# Side-chain changes in a minibinder against a SpoVT-AbrB domain protein

The target was a SpoVT-AbrB domain-containing protein from the archaeal class Thermoprotei. Its site consisted mainly of strands and loops, with exposed hydrophobic side chains among arginines and lysines.

Target sequence: MDGQELRQRRGAPGYRVTKLPYRVRVYLNNQVLIPANLVRVLGISGLKYAVITVSYNGILITVKGVKLLRTRHTDSRQFTIPREVREAYGIRPGDEIEIIDIKPFRLS

Starting 67-residue minibinder: QDEDEVSESGSRLIHLQIQAWDRLEAGNEAGAAAYHQAFLAQASPEERRKAIALYRRLVALWRERNQ

Here is the predicted structure of the unmutated complex.
Amino acid sequence: MDGQELRQRRGAPGYRVTKLPYRVRVYLNNQVLIPANLVRVLGISGLKYAVITVSYNGILITVKGVKLLRTRHTDSRQFTIPREVREAYGIRPGDEIEIIDIKPFRLS
Amino acid sequence: QDEDEVSESGSRLIHLQIQAWDRLEAGNEAGAAAYHQAFLAQASPEERRKAIALYRRLVALWRERNQ
């Protein structure tokens, strides 16, 4: 492991992700993984629902009410990109997005 | 385990996807296949069926992207 910049490529072993923005690959079922280190640094371990802002092809997209699922044996989280968002912006499995911000989802 | 958690099998299959895809993107198709076979050797019958389907879809998607 070297002291390279912390620009995260999707899920590769040995990465130490400590900040946003975080570049991540969309998995086959339109799932996005938030690494455990990032979850801890952001202090979102207790967060069930989020407002997530992503950048895709230079466009900022805010997704509200996204459920964060826990993964086993790690503190990582995953979420599914909602169908309406995927269809509106053409997001497909294998694409990359940047997670810009993750905030608590608040009912109003 | 509760409804807000990915199952044990689900977690293992996500990991397969991560490891296989990273190898494919690095141009290491043989390494991806080797990882897949090692996964299958330890998989339950249900995991095996899911892993085979998942890997087929993953390779197909990777090839589509590299046209």

All structures and changes in binding described here were predicted, and none was measured. Each design was compared with the parent sequence, the best design up to that point, and its changes were carried forward only if it scored higher.

## E25D

Binder Glu25, in helix 1, had no lasting contact with the target. With aspartate there, the design scored far above the parent sequence and replaced it. Asp25 formed a salt bridge with target Arg25, while binder Ile14 and Trp21 gained packing against target Leu33 and Tyr27, respectively. The shorter side chain may have positioned its charge more favorably.

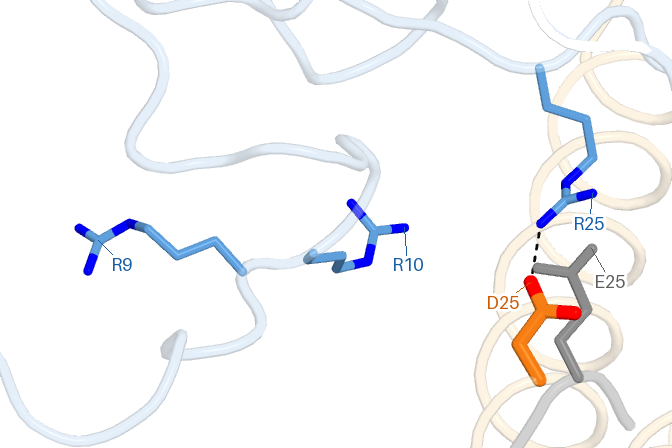
E25D near target Arg9, Arg10 and Arg25, with the old side chain gray, the new one orange and target residues blue. Dashes in these pictures mark polar contacts in a single prediction; the description keeps to bonds found in a majority of the models.

## E3M/Q17Y

In the binder's N-terminal loop, the Glu3 backbone hydrogen-bonded to target Lys67. Gln17, in helix 1, lay against target Tyr27 and Leu28 and hydrogen-bonded to the latter's backbone. Changing both gave a design far inferior by the score, with no reliable placement on the target. Tyrosine may have been unable to reproduce the amide's bond, although its effect was not isolated.

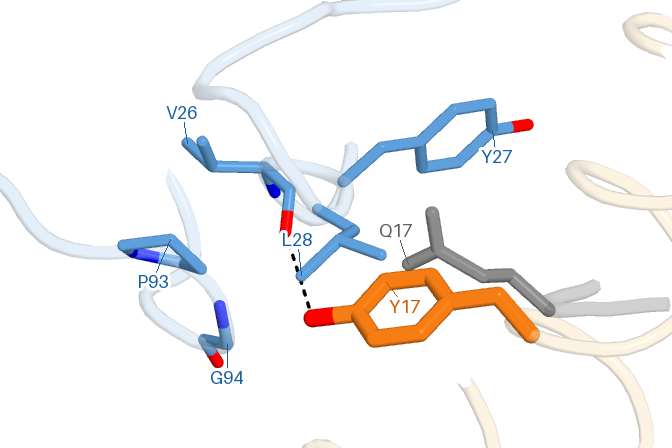
Q17Y beside target Tyr27, Leu28 and Pro93.

## R65S

Binder Arg65, in helix 3, touched target Gly94, bonded to the Pro93 backbone and paired with Asp95, despite the like charge of target Arg92 nearby. The serine design scored below the parent sequence. Ser65 made no steady contact, and the binder shifted and lost its packing against target Leu33. Serine was probably too short to reach the target loop.

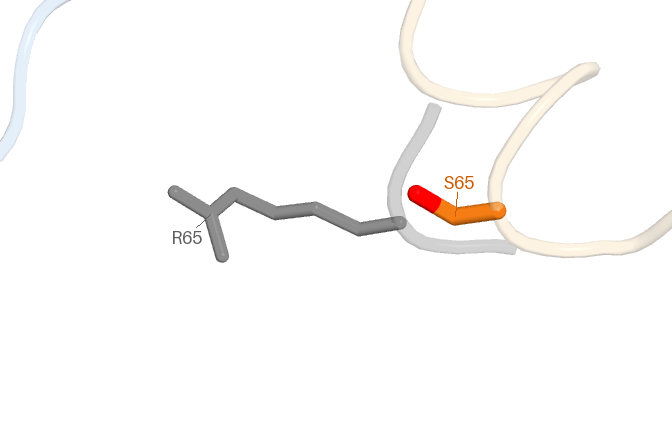
R65S, with the old binder superimposed on the new pose.

## Q17V/I18G

These changes replaced binder Gln17, the partner of the target's Leu28 backbone, and Ile18, which touched target Pro13, Tyr27 and Leu33. The design scored far below the parent sequence and yielded no dependable complex. Glycine removes packing surface and tends to destabilize helices, so either change could have been costly.

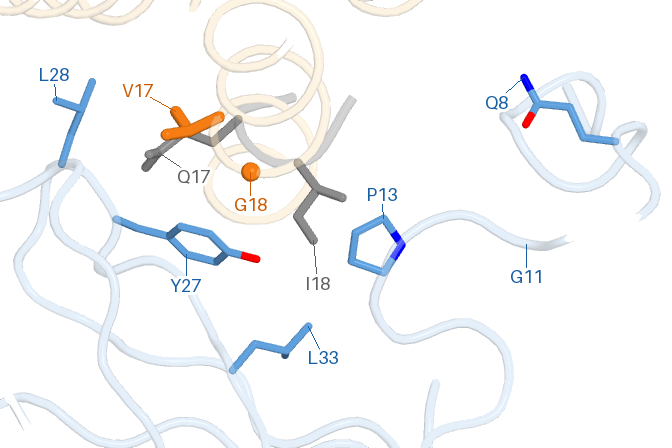
Q17V/I18G among target Pro13, Tyr27, Leu28 and Leu33.

## Q17V

Binder Gln17, beside target Tyr27 and Leu28, was next changed to valine alone. This design was also far inferior by the score, and its binding position was uncertain. Q17V therefore sufficed for a large loss, plausibly because valine's side chain cannot form a hydrogen bond.

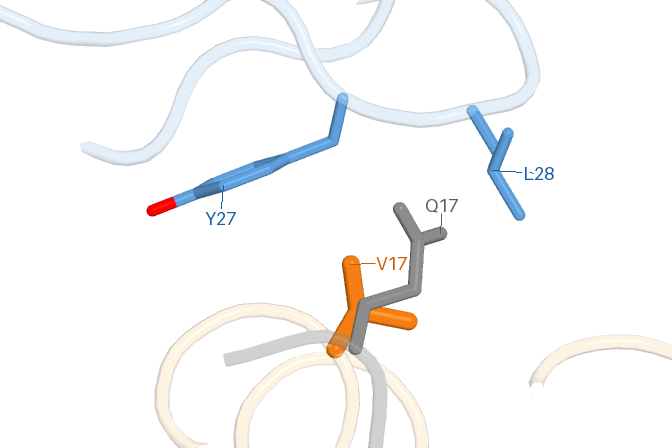
Q17V with target Tyr27 and Leu28.

## W21Q/R65W

Binder Trp21, in helix 1, rested against target Arg25, Tyr27 and Gly94, while binder Arg65 engaged the target from Pro93 to Asp95. With glutamine and tryptophan in their places, the design scored far below the parent sequence. No trustworthy arrangement emerged, and the loss of ring packing could not be separated from that of the arginine's polar contacts.

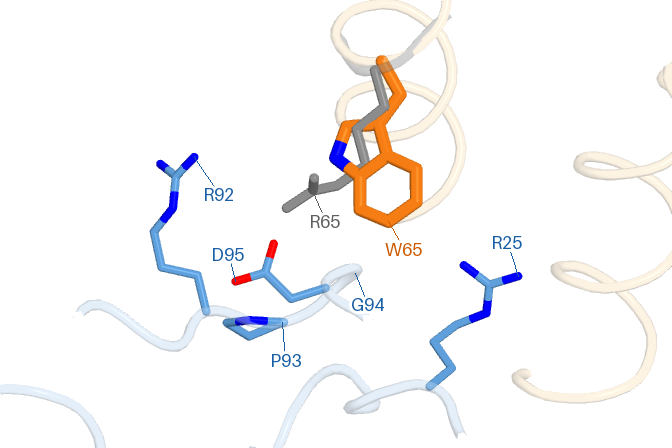
R65W overlaid on the earlier design's pose, near target Arg92, Pro93, Gly94 and Asp95.

## E5V/W21Q

Valine replaced Glu5, which lay along target Arg70 and Arg72 in the binder's loop, and glutamine again replaced the Trp21 ring beside target Arg25. The result was far inferior by the score and could not be docked with confidence. Suspicion fell on the shared W21Q, but removing an acid near two arginines might also have hurt.

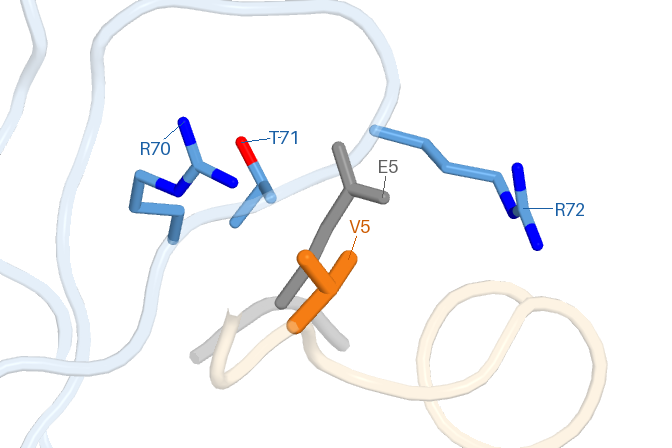
E5V alongside target Arg70, Thr71 and Arg72.

## E8R/L61Q

Binder Glu8, in helix 1, paired with target Arg72 and hydrogen-bonded to His73; binder Leu61, in helix 3, touched target Pro93. The double change scored far below the parent sequence. Arg8 only grazed target Arg72, Gln61 had no steady partner, and the binder shifted, breaking its Arg65 contacts with target Pro93 and Gly94. Charge repulsion and lost hydrophobic packing were both plausible causes.

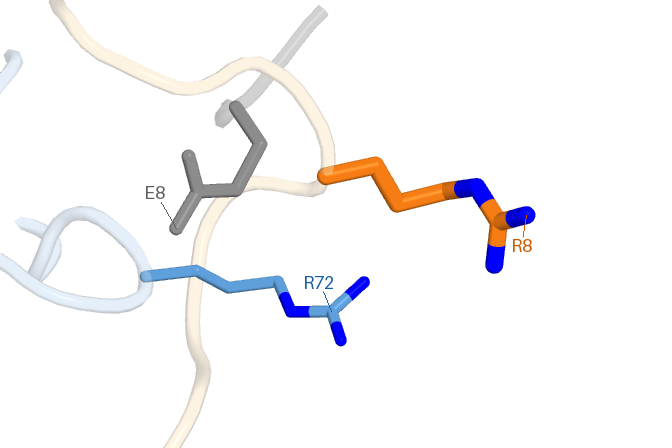
E8R near target Arg72, with the old binder superimposed on the new pose.

## Q17H/L54F

Binder Gln17 and Leu54, the latter in helix 3, both met target Leu28. Substituting histidine and phenylalanine made the design far inferior by the score. In a shifted pose, Phe54 still reached Leu28, but His17 touched only target Tyr27. The missing backbone hydrogen bond or the added bulk may have been responsible.

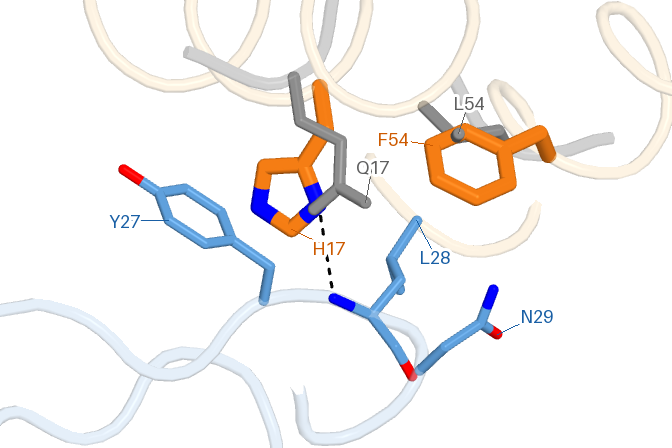
Q17H/L54F around target Tyr27, Leu28 and Asn29.

## D4A/L54K

Asp4, in the binder's loop, formed salt bridges with target Lys48 and Lys67 and a backbone hydrogen bond with Arg70. Binder Leu54 leaned on target Leu28. Changing both left the design far below the parent sequence in score, without a credible bound structure. Either the missing acid or the new charge beside a hydrophobic residue could explain this.

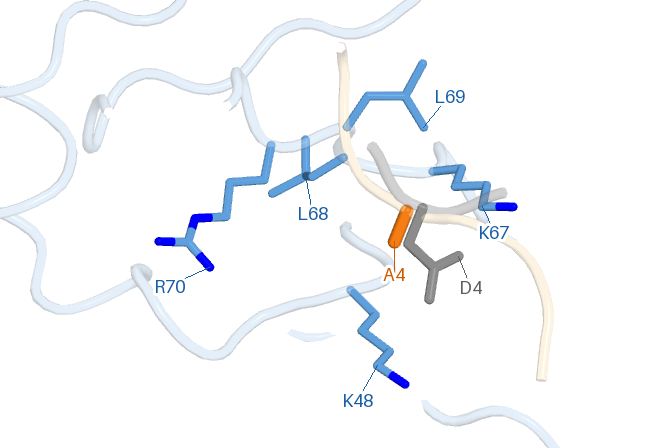
D4A with target Lys48, Lys67 and Arg70.

## W21E

Glutamate alone replaced binder Trp21, which had covered target Arg25, Tyr27 and Gly94. The design scored far below the parent sequence, and its placement was unresolved. Although its charge complemented Arg25, glutamate apparently could not compensate for the lost ring in this setting.

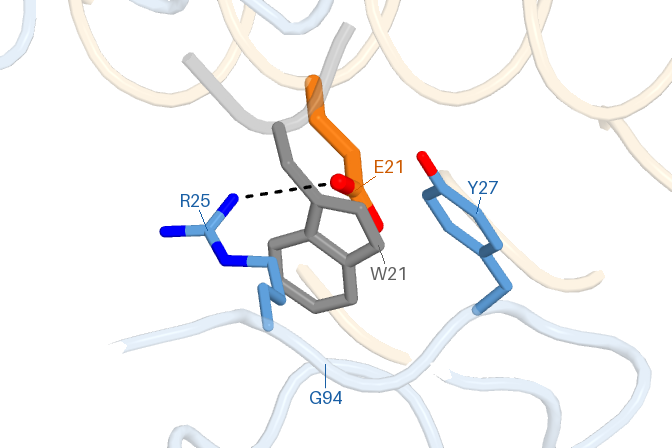
W21E facing target Arg25, Tyr27 and Gly94.

## S11Q/Q17L

Binder Ser11, in helix 1, only brushed target Arg72, whereas binder Gln17 bonded to the target's Leu28 backbone. By the score, changing both was far inferior, and no reliable complex was predicted. The earlier Q17V result made the nonpolar Leu17 the likelier cause.

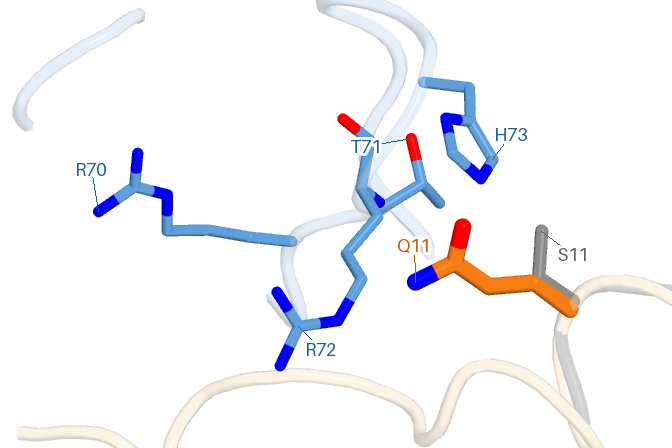
S11Q near target Thr71, Arg72 and His73.

## Q17I

Isoleucine took the place of binder Gln17 against target Tyr27 and Leu28. This design scored far below the parent sequence and lacked a convincing pose. As with valine, hydrophobic surface seemed a poor substitute for a hydrogen-bonding amide.

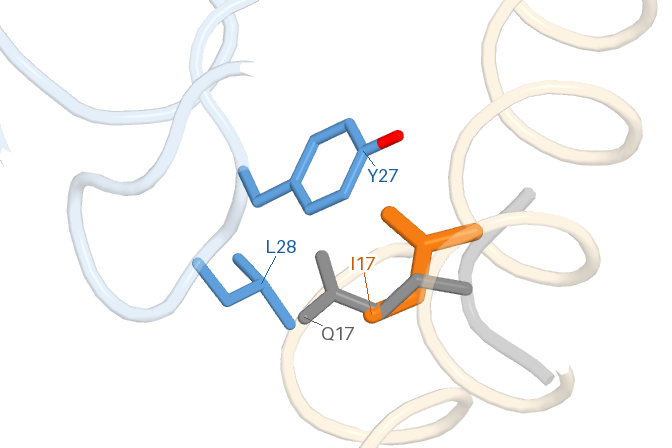
Q17I next to target Tyr27 and Leu28.

## L61M

Binder Leu61, in contact with target Pro93, became the more flexible methionine. The design was far inferior by the score. Met61 retained Pro93 and also reached target Leu28, so the contacts did not explain the loss.

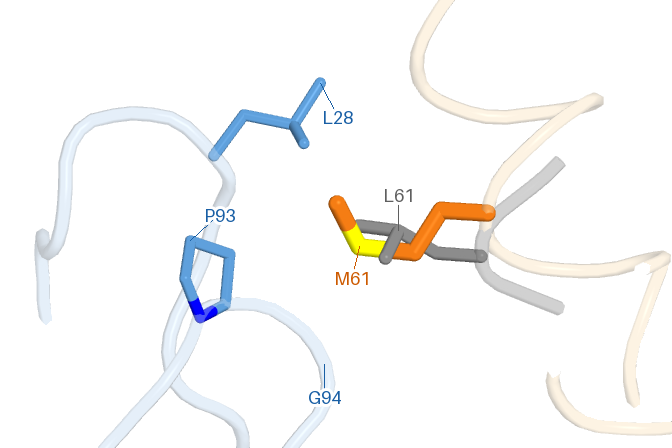
L61M with target Leu28, Pro93 and Gly94.

## D25E/A43G

Binder Asp25, paired with target Arg25, reverted to glutamate, and binder Ala43, a loop residue without steady target contact, became glycine. Together they scored far below the parent sequence. Glu25 kept the salt bridge but approached the like charge of target Glu96, and the shifted binder lost its Glu8 bridge to target Arg72. Repulsion or a looser loop may have contributed.

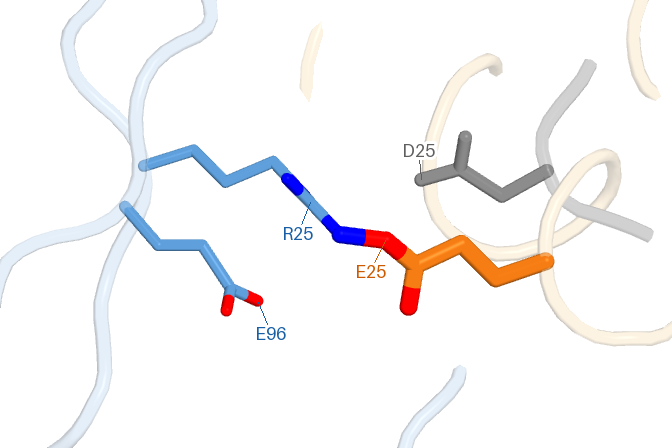
D25E near target Arg25 and Glu96.

## V6Y/R57M

Val6, in the binder's loop, touched target Leu69 and paired backbones with Arg70; binder Arg57, in helix 3, lay against target Leu28. With tyrosine and methionine, the design was far inferior by the score and had no well-defined position. The large ring may have disturbed the backbone pairing, though R57M was not tested separately.

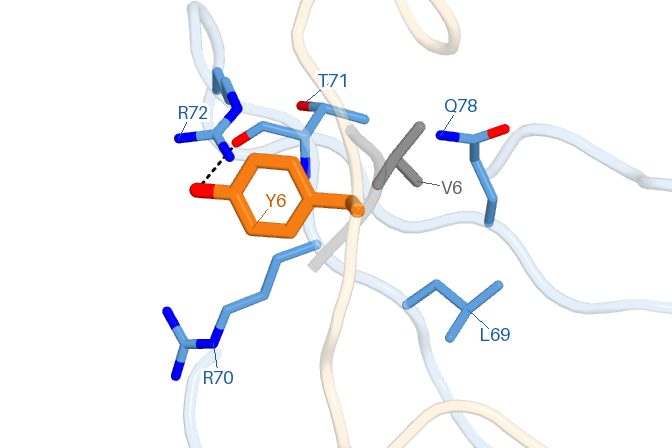
V6Y beside target Leu69, Arg70 and Gln78.

## E3P/S11Q

Proline replaced binder Glu3, whose backbone bonded to target Lys67, and glutamine replaced Ser11, at the fringe of target Arg72. The design scored above the parent sequence, and both changes were kept. Pro3 preserved the backbone bond, while Gln11 packed against target Thr71 and Arg72 and hydrogen-bonded to the Arg72 backbone. Binder Asp2 gained a salt bridge to target Arg70, and binder Val6 reached target Thr71. Glutamine's reach and proline's rigidity may each have helped.

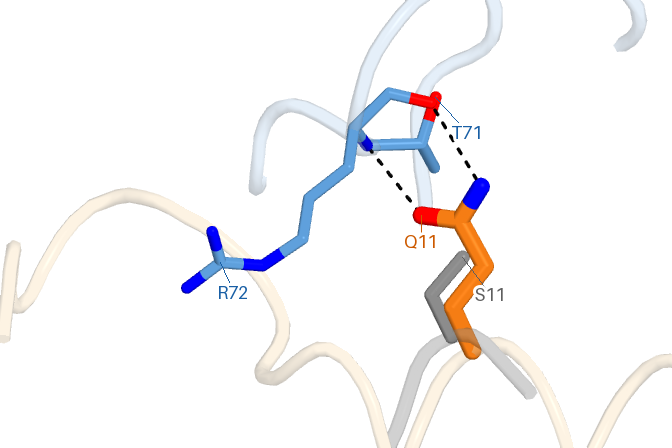
S11Q with target Thr71 and Arg72.

## I14L/W21D

In binder helix 1, Ile14 touched target Tyr27, Gln31 and Leu33, and Trp21 touched target Arg25, Tyr27 and Gly94. With leucine and aspartate, the design was superior by the score and became the parent sequence. Leu14 met target Tyr27 and Gln78, while Asp21 hydrogen-bonded to Tyr27 and took over the salt bridge to target Arg25 from binder Asp25. Binder Asp22 gained contact with target Gly11 and Ala12, and binder Phe39 with target Leu28, although binder Leu61 left target Pro93. Aspartate may have fitted where the longer glutamate had not, but I14L and the updated parent sequence could also have mattered.

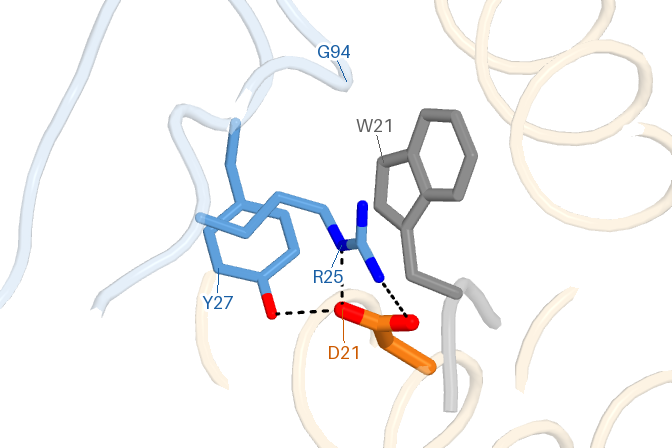
W21D facing target Arg25, Tyr27 and Gly94.

## E3P/S11Q/I14L/W21D/E25D

The best design combined these five changes. It scored far above the starting sequence, and its interface was predicted with confidence.

Final sequence: QDPDEVSESGQRLLHLQIQADDRLDAGNEAGAAAYHQAFLAQASPEERRKAIALYRRLVALWRERNQ

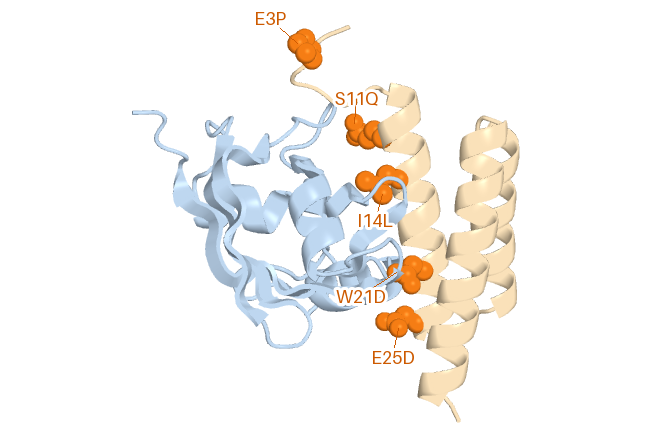
The final complex, with the target pale blue, the binder pale orange and side chains differing from the start as orange spheres.

## What this target wants from a binder

The predictions favored an acidic N-terminal loop along target Lys48, Lys67, Arg70 and Arg72, with binder Asp4 and Val6 pairing with the Arg70 backbone. In helix 1, they favored glutamines that reached the target backbone: Gln17 most clearly, and Gln11 in company with Pro3. Near target Arg25 they preferred short acids, Asp25 and, together with Leu14, Asp21. Hydrophobic binder residues at positions 14, 18, 39 and 54 covered the target patch of Tyr27, Leu28 and Leu33.

The single changes to avoid, in the settings tested, were Q17V, Q17I, W21E, L61M and, less severely, R65S. Paired changes also argued, less conclusively, against removing acids at binder positions 4, 5 and 8, enlarging Val6, or placing a charge beside target Leu28.